Substitutions in a three-helix minibinder against the flagellar assembly protein FliH

The target is FliH, a bacterial protein that regulates the ATPase of the flagellar export apparatus. Structures and outcomes alike are computed, not measured: each verdict on binding reflects how a structure prediction model judged the modelled interface.

Target sequence (FliH): MGLDAQGIDPLAPLHERSWASPEQEEEYMERVKAKAKDAARTILAQAMTQAETIKEEAYQQGYEQGRTAASQEQEGYEQERASKLGDLIQGLQQETQAVRARQCKDMALLLKAAAEKVVATELKTHSLSILENLLHEALQLIDSREHLTISCAPADTAFLEDLLARTSQAYPGLEQWIVKSSPALEPGGLKVESRNGMVDNSIASRYALVSEIIEQVNLENDQ

Starting binder sequence: MDFSDDEDDEDDEEEFEKLAKLAEQILELIALYFRLMIMGGKDESGKEIKEELKEKLKELFDEFEDDWIDFDGIEYILMAII

The two are predicted to dock like this:
Amino acid sequence: MGLDAQGIDPLAPLHERSWASPEQEEEYMERVKAKAKDAARTILAQAMTQAETIKEEAYQQGYEQGRTAASQEQEGYEQERASKLGDLIQGLQQETQAVRARQCKDMALLLKAAAEKVVATELKTHSLSILENLLHEALQLIDSREHLTISCAPADTAFLEDLLARTSQAYPGLEQWIVKSSPALEPGGLKVESRNGMVDNSIASRYALVSEIIEQVNLENDQ
Amino acid sequence: MDFSDDEDDEDDEEEFEKLAKLAEQILELIALYFRLMIMGGKDESGKEIKEELKEKLKELFDEFEDDWIDFDGIEYILMAII
């Protein structure tokens, strides 16, 4: 089981805590919140400055247009300007929608990158706890546990052998297995193969799973 | 952003609270991503986590579209979390 996952799992308050202590999770979240609050002050100042600039430019443009219209008595000219203003507003609305869609897509990509960096940091220090969780998930998903081939990174082989021996007492049907070393797998990940099935819980496949979810949200937001 | 107010202490505090709430939403999204990576995204419990992630992402996008927020600032918050 290794260390309590609560020290590396920021979701521990939402689940049974099996990874790390509550104090470690709370300290991490407080540090992140403090950084976010500092960044929020910067964002606020930038946003207020930009908003004031936009507001001032709009007021000046409106004032000059009003004076020009009052000094020029041409109804046809005013109607032509109103039509051109309508076209400009429509164009700005279309550009605004495109900018927002691109920003949402970039935000989703940035969120993915930040989360992957958090995971990579945890893999450096807690890869064995992650390996144990991914093994338990694969054993629940695999169609048969009687004759398994389990592939993992070379550095994880000895731990996985010991883990499987301990786990076989808890899982019905887990009787015979072969642990294979695969240099292509990252530490913390594994693949479980039976005669008719395979569960790919490599780290790469886990990243792909979450990336697919984010892409689905981006596609729905583009509508 | 309230364009009619100056940057006095009361207006700064209210806008800071809005940005702090946004940062907490981002932290919740990162936590859900982390759970999917290491806890299980392929079983029934993972299905609930996937749907929660989708819902939270849509909420963030909706709030982003309703309020103009400097994208560079959001990027800074996310990188500071790491």

The starting design is an 82-residue minibinder of three helices. In the model, helix 1 lays Leu29, Ile30, Tyr33, Phe34, Met37 and Ile38 along a largely nonpolar target surface that includes Leu111, Ala115, Val118, Val119, Ile130 and Val210. Helix 2 brings Leu53, Leu57, Phe61 and Phe64 to Ile213, Val217, Cys104 and Met107, while its Lys58 forms a salt bridge with target Glu220. Helix 3 adds Phe71 and Leu78 beside Met107 and Leu110, and the C-terminal Ile82 sits against Ala114 and Lys117.

1. The first candidate carries D11Q + S45A. Adding this pair to the binder should make binding no different, so the starting design stays the reference. Asp11 on helix 1 and Ser45 on helix 2 have no lasting contact with the target, and neither do Gln11 and Ala45. The pose shifts a little: binder Phe64 gains Cys104 while Phe61 gives up Met107. Side chains that do not meet the target probably have little to change.

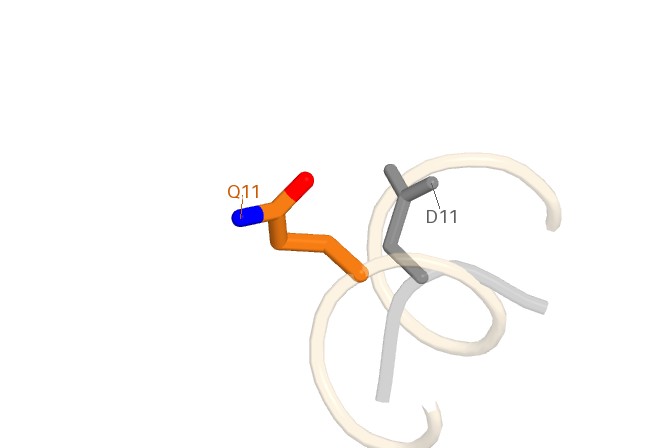
Close-up of D11Q, with the old side chain in gray and the new one in orange; no target residue, which would be blue, lies close enough to be drawn. In every panel, a dashed line is a polar contact in that particular model; the text follows the consensus of the predictions, so the two can differ.

2. The second candidate combines E7P, in the loop before helix 1, with I30F on that helix. The predicted grip of the E7P + I30F variant on the target neither tightens nor loosens, and the starting design is kept. Residue 7 is free of the target either way. Ile30 rests on Leu111 and Ala115; Phe30 keeps both and adds Ala114 and Val118. In the shifted pose, however, Leu29 loses Leu111, Tyr33 trades Ile214 for Val119, and the backbone hydrogen bond from Met37 to Arg206 disappears. The larger ring's extra contacts may simply be offset by these losses.

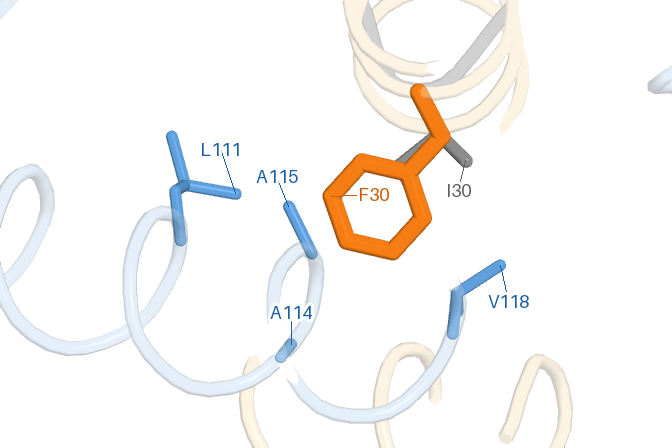
Close-up of I30F beside target residues Leu111, Ala114, Ala115 and Val118.

3. The next candidate carries E24W on helix 1 and K54L on helix 2. Applied to the best design so far, still the starting one, E24W + K54L is predicted to disfavor binding, and it is set aside. Glu24 has no steady partner, but Lys54 lies against Ile213 and Val217 and hydrogen-bonds to Gln216. The model settles on no reliable placement for the variant, so its new contacts cannot be read. Leucine cannot replace that side-chain hydrogen bond, which may be part of the cost.

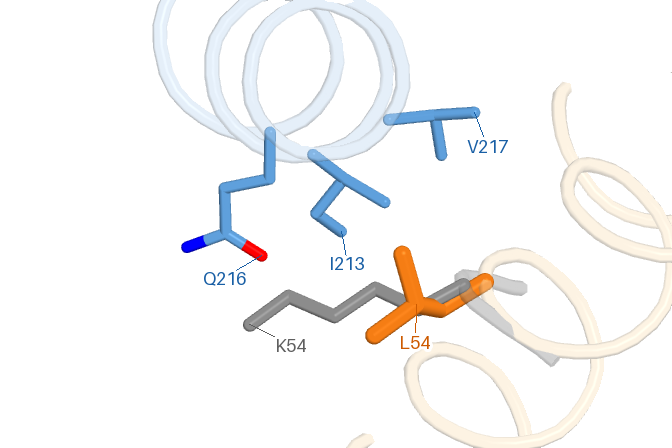
Close-up of K54L with target residues Ile213, Gln216 and Val217.

4. This candidate trims two side chains, F61V on helix 2 and I77V on helix 3. Adding F61V + I77V to the binder should make binding weaker, and the starting design remains the best. Phe61 reaches Cys104, Met107, Val217 and Asn221, whereas Ile77 only grazes Ile43. No dependable pose is predicted for the variant. Valine is much smaller than phenylalanine and probably cannot span the same group of residues, though the two substitutions are not separated here.

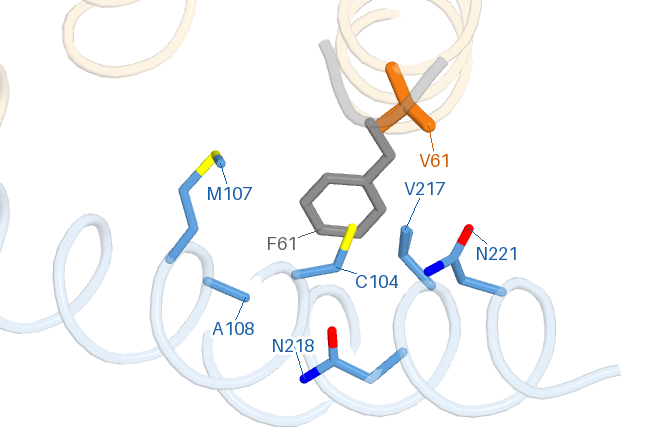
Close-up of F61V, laid onto the earlier design's pose, with target residues Cys104, Met107, Val217 and Asn221 among those drawn.

5. Here I26E on helix 1 is paired with I74A on helix 3. The predicted grip of the I26E + I74A variant neither tightens nor loosens, so neither substitution is carried forward. Ile26 has only a marginal touch on Leu111, and Glu26 is equally marginal near Met107 and Leu111; Ala74 keeps a faint touch on Met107 but loses Ile43. Elsewhere, Met37 takes over Val210 from Leu36, Leu57 leaves Ile214, and the backbone of Glu65 hydrogen-bonds to Arg100. With such slight contacts at both sites, a small effect is unsurprising.

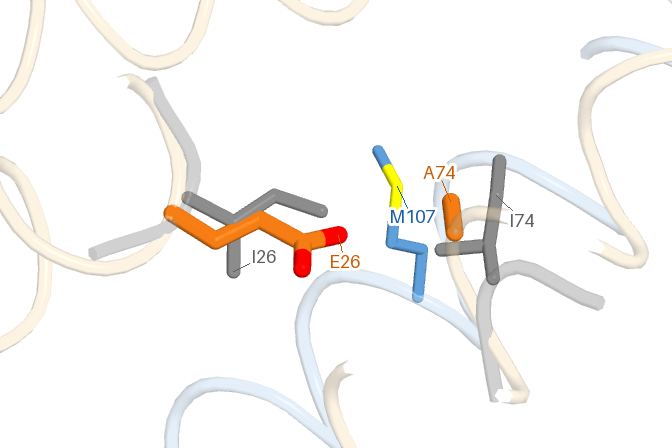
Close-up of I26E and I74A near target residue Met107.

6. Three substitutions arrive together: K58R on helix 2, W68N in the following loop and I74A on helix 3. Applied to the best design so far, K58R + W68N + I74A is predicted to favor binding by a large margin, and all three are carried forward. Arg58 preserves the salt bridge to Glu220, residue 68 remains clear of the target, and Ala74 now rests on Met107. Glu24 gains a salt bridge with Lys33, Tyr33 gains Val119 and Met37 gains Val210, while Phe34 loses Val119 and Phe61 loses Met107. Arginine keeps the positive charge that suits Glu220, but the contacts do not show which substitution brings the gain.

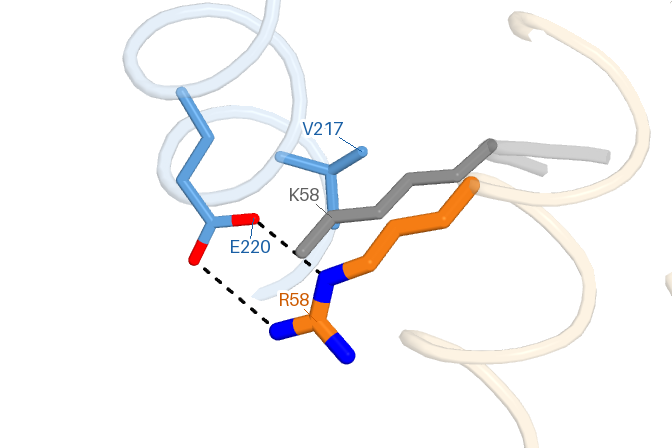
Close-up of K58R with target residues Val217 and Glu220.

7. The new reference is tested with I38A on helix 1 and I81Q on helix 3. Adding I38A + I81Q to the binder should make binding far weaker, and the reference stands. Ile38 packs against Ile130, and Ile81 against Ala114. The variant has no trustworthy predicted pose. Alanine offers less nonpolar surface and glutamine is polar, so either could weaken these contacts.

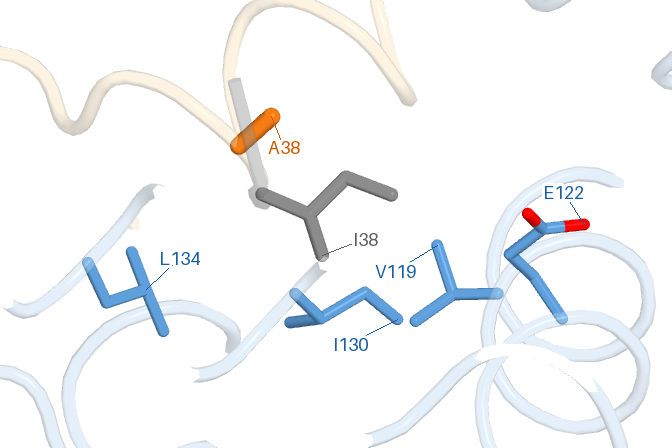
Close-up of I38A, laid onto the earlier design's pose, with target residues Val119, Glu122, Ile130 and Leu134.

8. Two neighboring positions on helix 2 change in this candidate, L57F and F61I. The predicted grip of the L57F + F61I variant neither tightens nor loosens, and the best design so far is unchanged. Phe57 keeps Ile214 and Val217 and adds Met107 and Ala108, while Ile61 retains only Cys104, losing Val217, Asn218 and Asn221. In the shifted pose Asp62 forms a salt bridge with Arg100, but Tyr33 loses Glu116 and Val119. Bulk gained at 57 may compensate for bulk lost at 61.

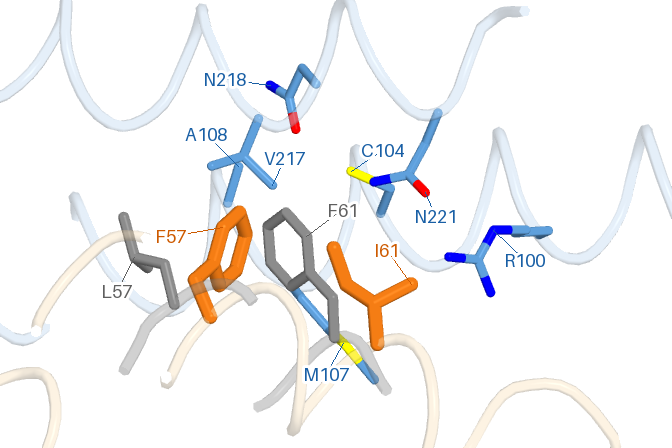
Close-up of L57F and F61I with target residues Cys104, Met107, Ala108 and Val217 among those drawn.

9. This candidate combines I38L on helix 1, D43W at the start of helix 2 and I82N at the C-terminus. Applied to the best design so far, I38L + D43W + I82N is predicted to disfavor binding strongly, and none is kept. Ile38 sits on Ile130 and Asp43 has no steady partner; Ile82 packs on Ala113 and Ala114, and its backbone hydrogen-bonds to Lys117. The variant's pose is too uncertain to interpret. Polar asparagine is a poor match for the two alanines, a possible but unisolated reason.

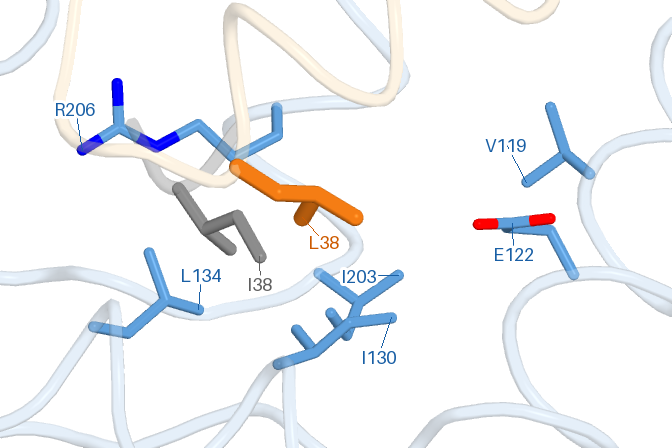
Close-up of I38L with target residues Val119, Ile130 and Leu134 among those drawn.

10. The next pair is E15D on helix 1 and I81R on helix 3. Adding E15D + I81R to the binder should make binding far weaker, and the best design so far is retained. Glu15 lies against Leu44 and Ile81 against Ala114; again the model gives no firm pose for the variant. Arginine places a charge where a nonpolar side chain met alanine, which may be costly, although the shorter Asp15 could also contribute.

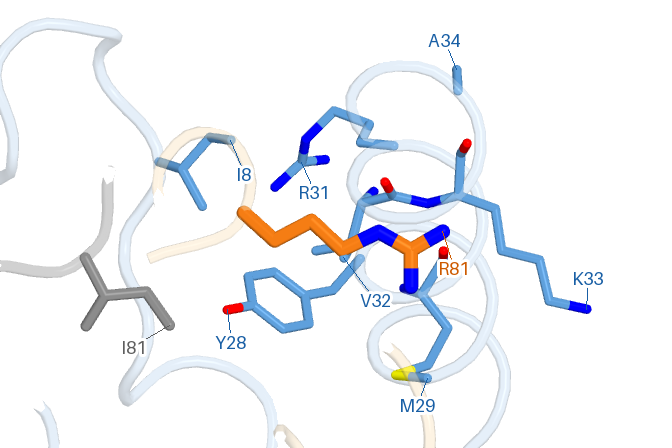
Close-up of I81R, laid onto the earlier design's pose, with target residues Tyr28, Arg31 and Val32 among those drawn.

11. This candidate carries E65K, in the loop after helix 2, and I82L at the C-terminus. The predicted grip of the E65K + I82L variant tightens greatly, and both substitutions join the best design. Glu65 hydrogen-bonds to Asn221; at Lys65 the backbone instead bonds to Gln103. Leu82 keeps Ala114 and adds Lys117 and Val118, but gives up Ala113 and the backbone hydrogen bond to Lys117. Ile26 gains Leu110, Ile30 gains Ala114 and Phe61 gains Met107, while Phe16, Leu19 and Glu24 each lose a contact. Leucine preserves nonpolar character at 82, which may help, but the pair's effects are not separated.

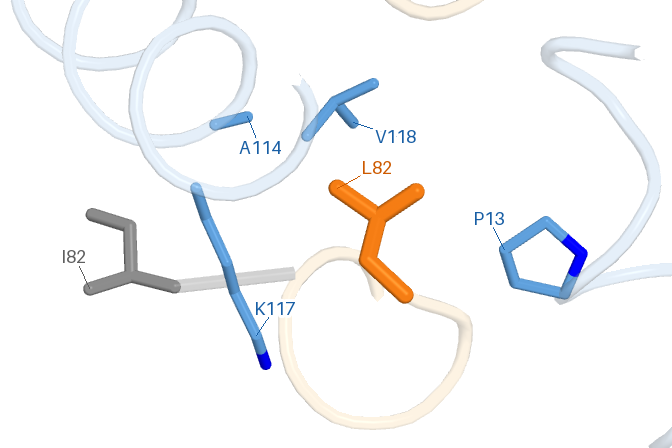
Close-up of I82L with target residues Pro13, Ala114, Lys117 and Val118.

12. Here I38L returns, now with R58Y on helix 2. Applied to the best design so far, I38L + R58Y is predicted to disfavor binding strongly, so Ile38 and Arg58 stay. Leu38 keeps Ile130 and even adds Val119. Tyr58 packs on Val217 and Glu220 and hydrogen-bonds to Glu220, replacing Arg58's salt bridge. Losing the positive charge opposite Glu220 may matter, but the contacts do not account for so large a drop.

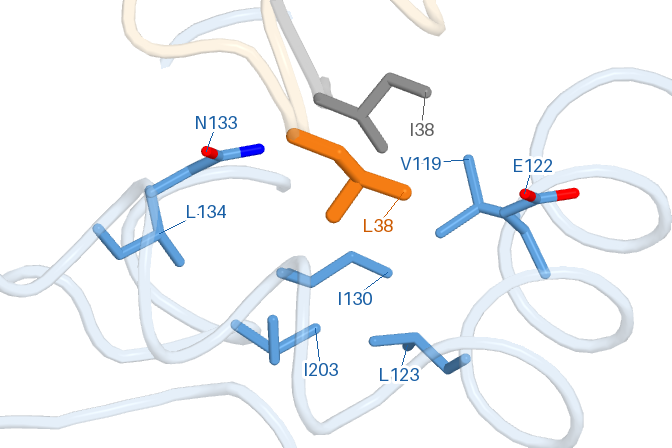
Close-up of I38L with target residues Val119, Ile130 and Leu134 among those drawn.

13. Two loop positions change in this candidate, K42M and D66P. Adding K42M + D66P to the binder should make binding far weaker, and neither is kept. Met42 holds the same contact with Leu141 as Lys42. Asp66, however, forms a salt bridge with Arg100, whereas Pro66 has only a faint touch on Thr96. Asp62 picks up a salt bridge to Arg100, yet Ile26, Ile30 and Phe61 lose Leu110, Ala114 and Met107 respectively. Loss of the acidic side chain at 66 is a plausible part of the cost.

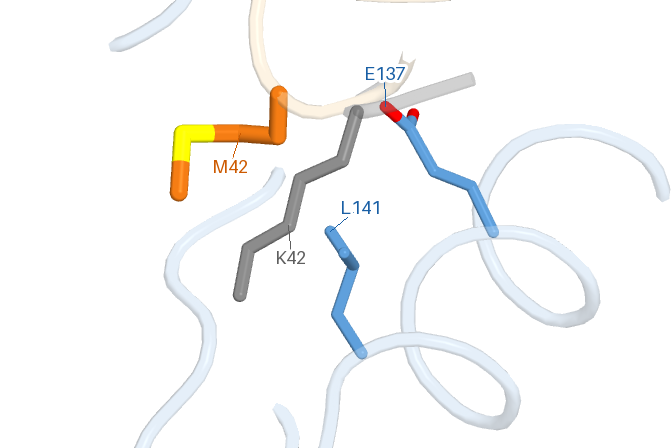
Close-up of K42M with target residues Glu137 and Leu141.

14. This candidate places D12L and A31N on helix 1. The predicted grip of the D12L + A31N variant loosens, and the best design so far is unchanged. Neither original residue has a steady contact; Leu12 now meets Met48 and Asn31 meets Met29. Asp8 also gains a salt bridge with Lys55, Phe16 gains Leu44 and Leu19 gains Ile43. In the shifted pose, though, Ile26 loses Leu110, Ile30 loses Ala114 and Leu60 loses Met107. The new contacts apparently do not repay those nonpolar losses.

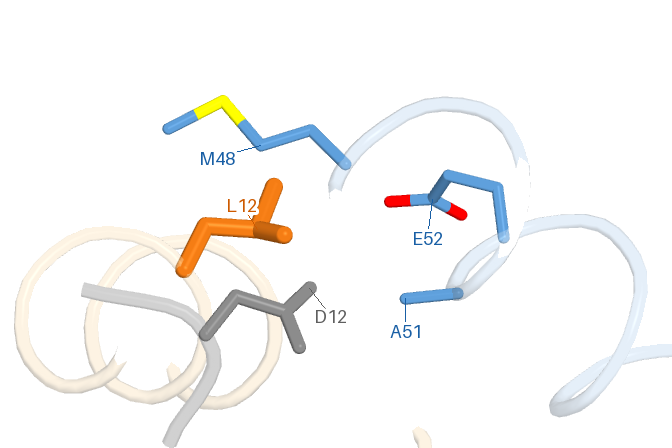
Close-up of D12L with target residues Met48, Ala51 and Glu52.

15. The candidate here pairs L60M on helix 2 with G73Q on helix 3. Applied to the best design so far, L60M + G73Q is predicted to favor binding, and both are carried forward. Met60 packs on Met107 just as Leu60 does, and residue 73 has no steady target contact before or after. Methionine keeps the site nonpolar, but the contacts do not explain the improvement or assign it to either substitution.

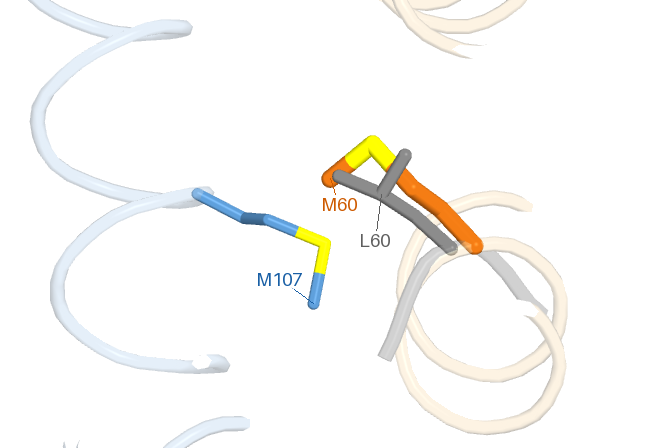
Close-up of L60M with target residue Met107.

The best design overall is this last one, carrying K58R, L60M, E65K, W68N, G73Q, I74A and I82L relative to the start. Its binding is predicted to be far stronger than that of the starting design.

Final binder sequence: MDFSDDEDDEDDEEEFEKLAKLAEQILELIALYFRLMIMGGKDESGKEIKEELKEKLREMFDEFKDDNIDFDQAEYILMAIL

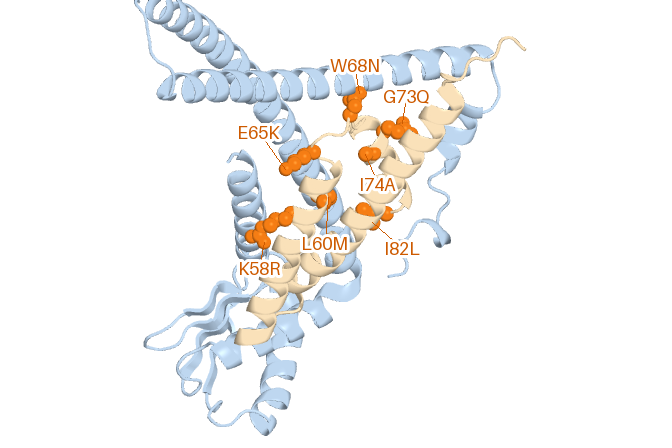
The whole final complex, with the target in pale blue, the binder in pale orange and the side chains that differ from the start as orange spheres.

What this target wants from a binder, as far as the predictions show, is a broad nonpolar face with a few well-placed charges. Helix 1 carries much of it through Ile26, Leu29, Ile30, Tyr33, Met37 and Ile38, set against Leu110, Leu111, Ala114, Ala115, Val119 and Ile130. The predictions favor keeping isoleucine at 38: alanine and leucine both appear only in much weaker candidates, though always with other substitutions. On helix 2, residues 57, 60 and 61 should stay nonpolar, with enough bulk shared between 57 and 61 to cover Met107 and Val217. On helix 3 and at the C-terminus, the predictions favor isoleucine at 81 and leucine at 82; polar replacements there accompany large losses.

Charge appears useful where it has a partner. A basic residue at 58 faces Glu220, and Asp66 faces Arg100; candidates that remove either charge fare much worse, again in company with other changes. Lys54, beside Ile213 and Val217, also seems worth keeping. Changes away from the interface are harder to read, since some are neutral and others accompany gains. The predictions advise against shrinking Phe61 without compensation, placing polar groups against the alanines near 81 and 82, and accepting new outlying contacts at the expense of the nonpolar core of the interface.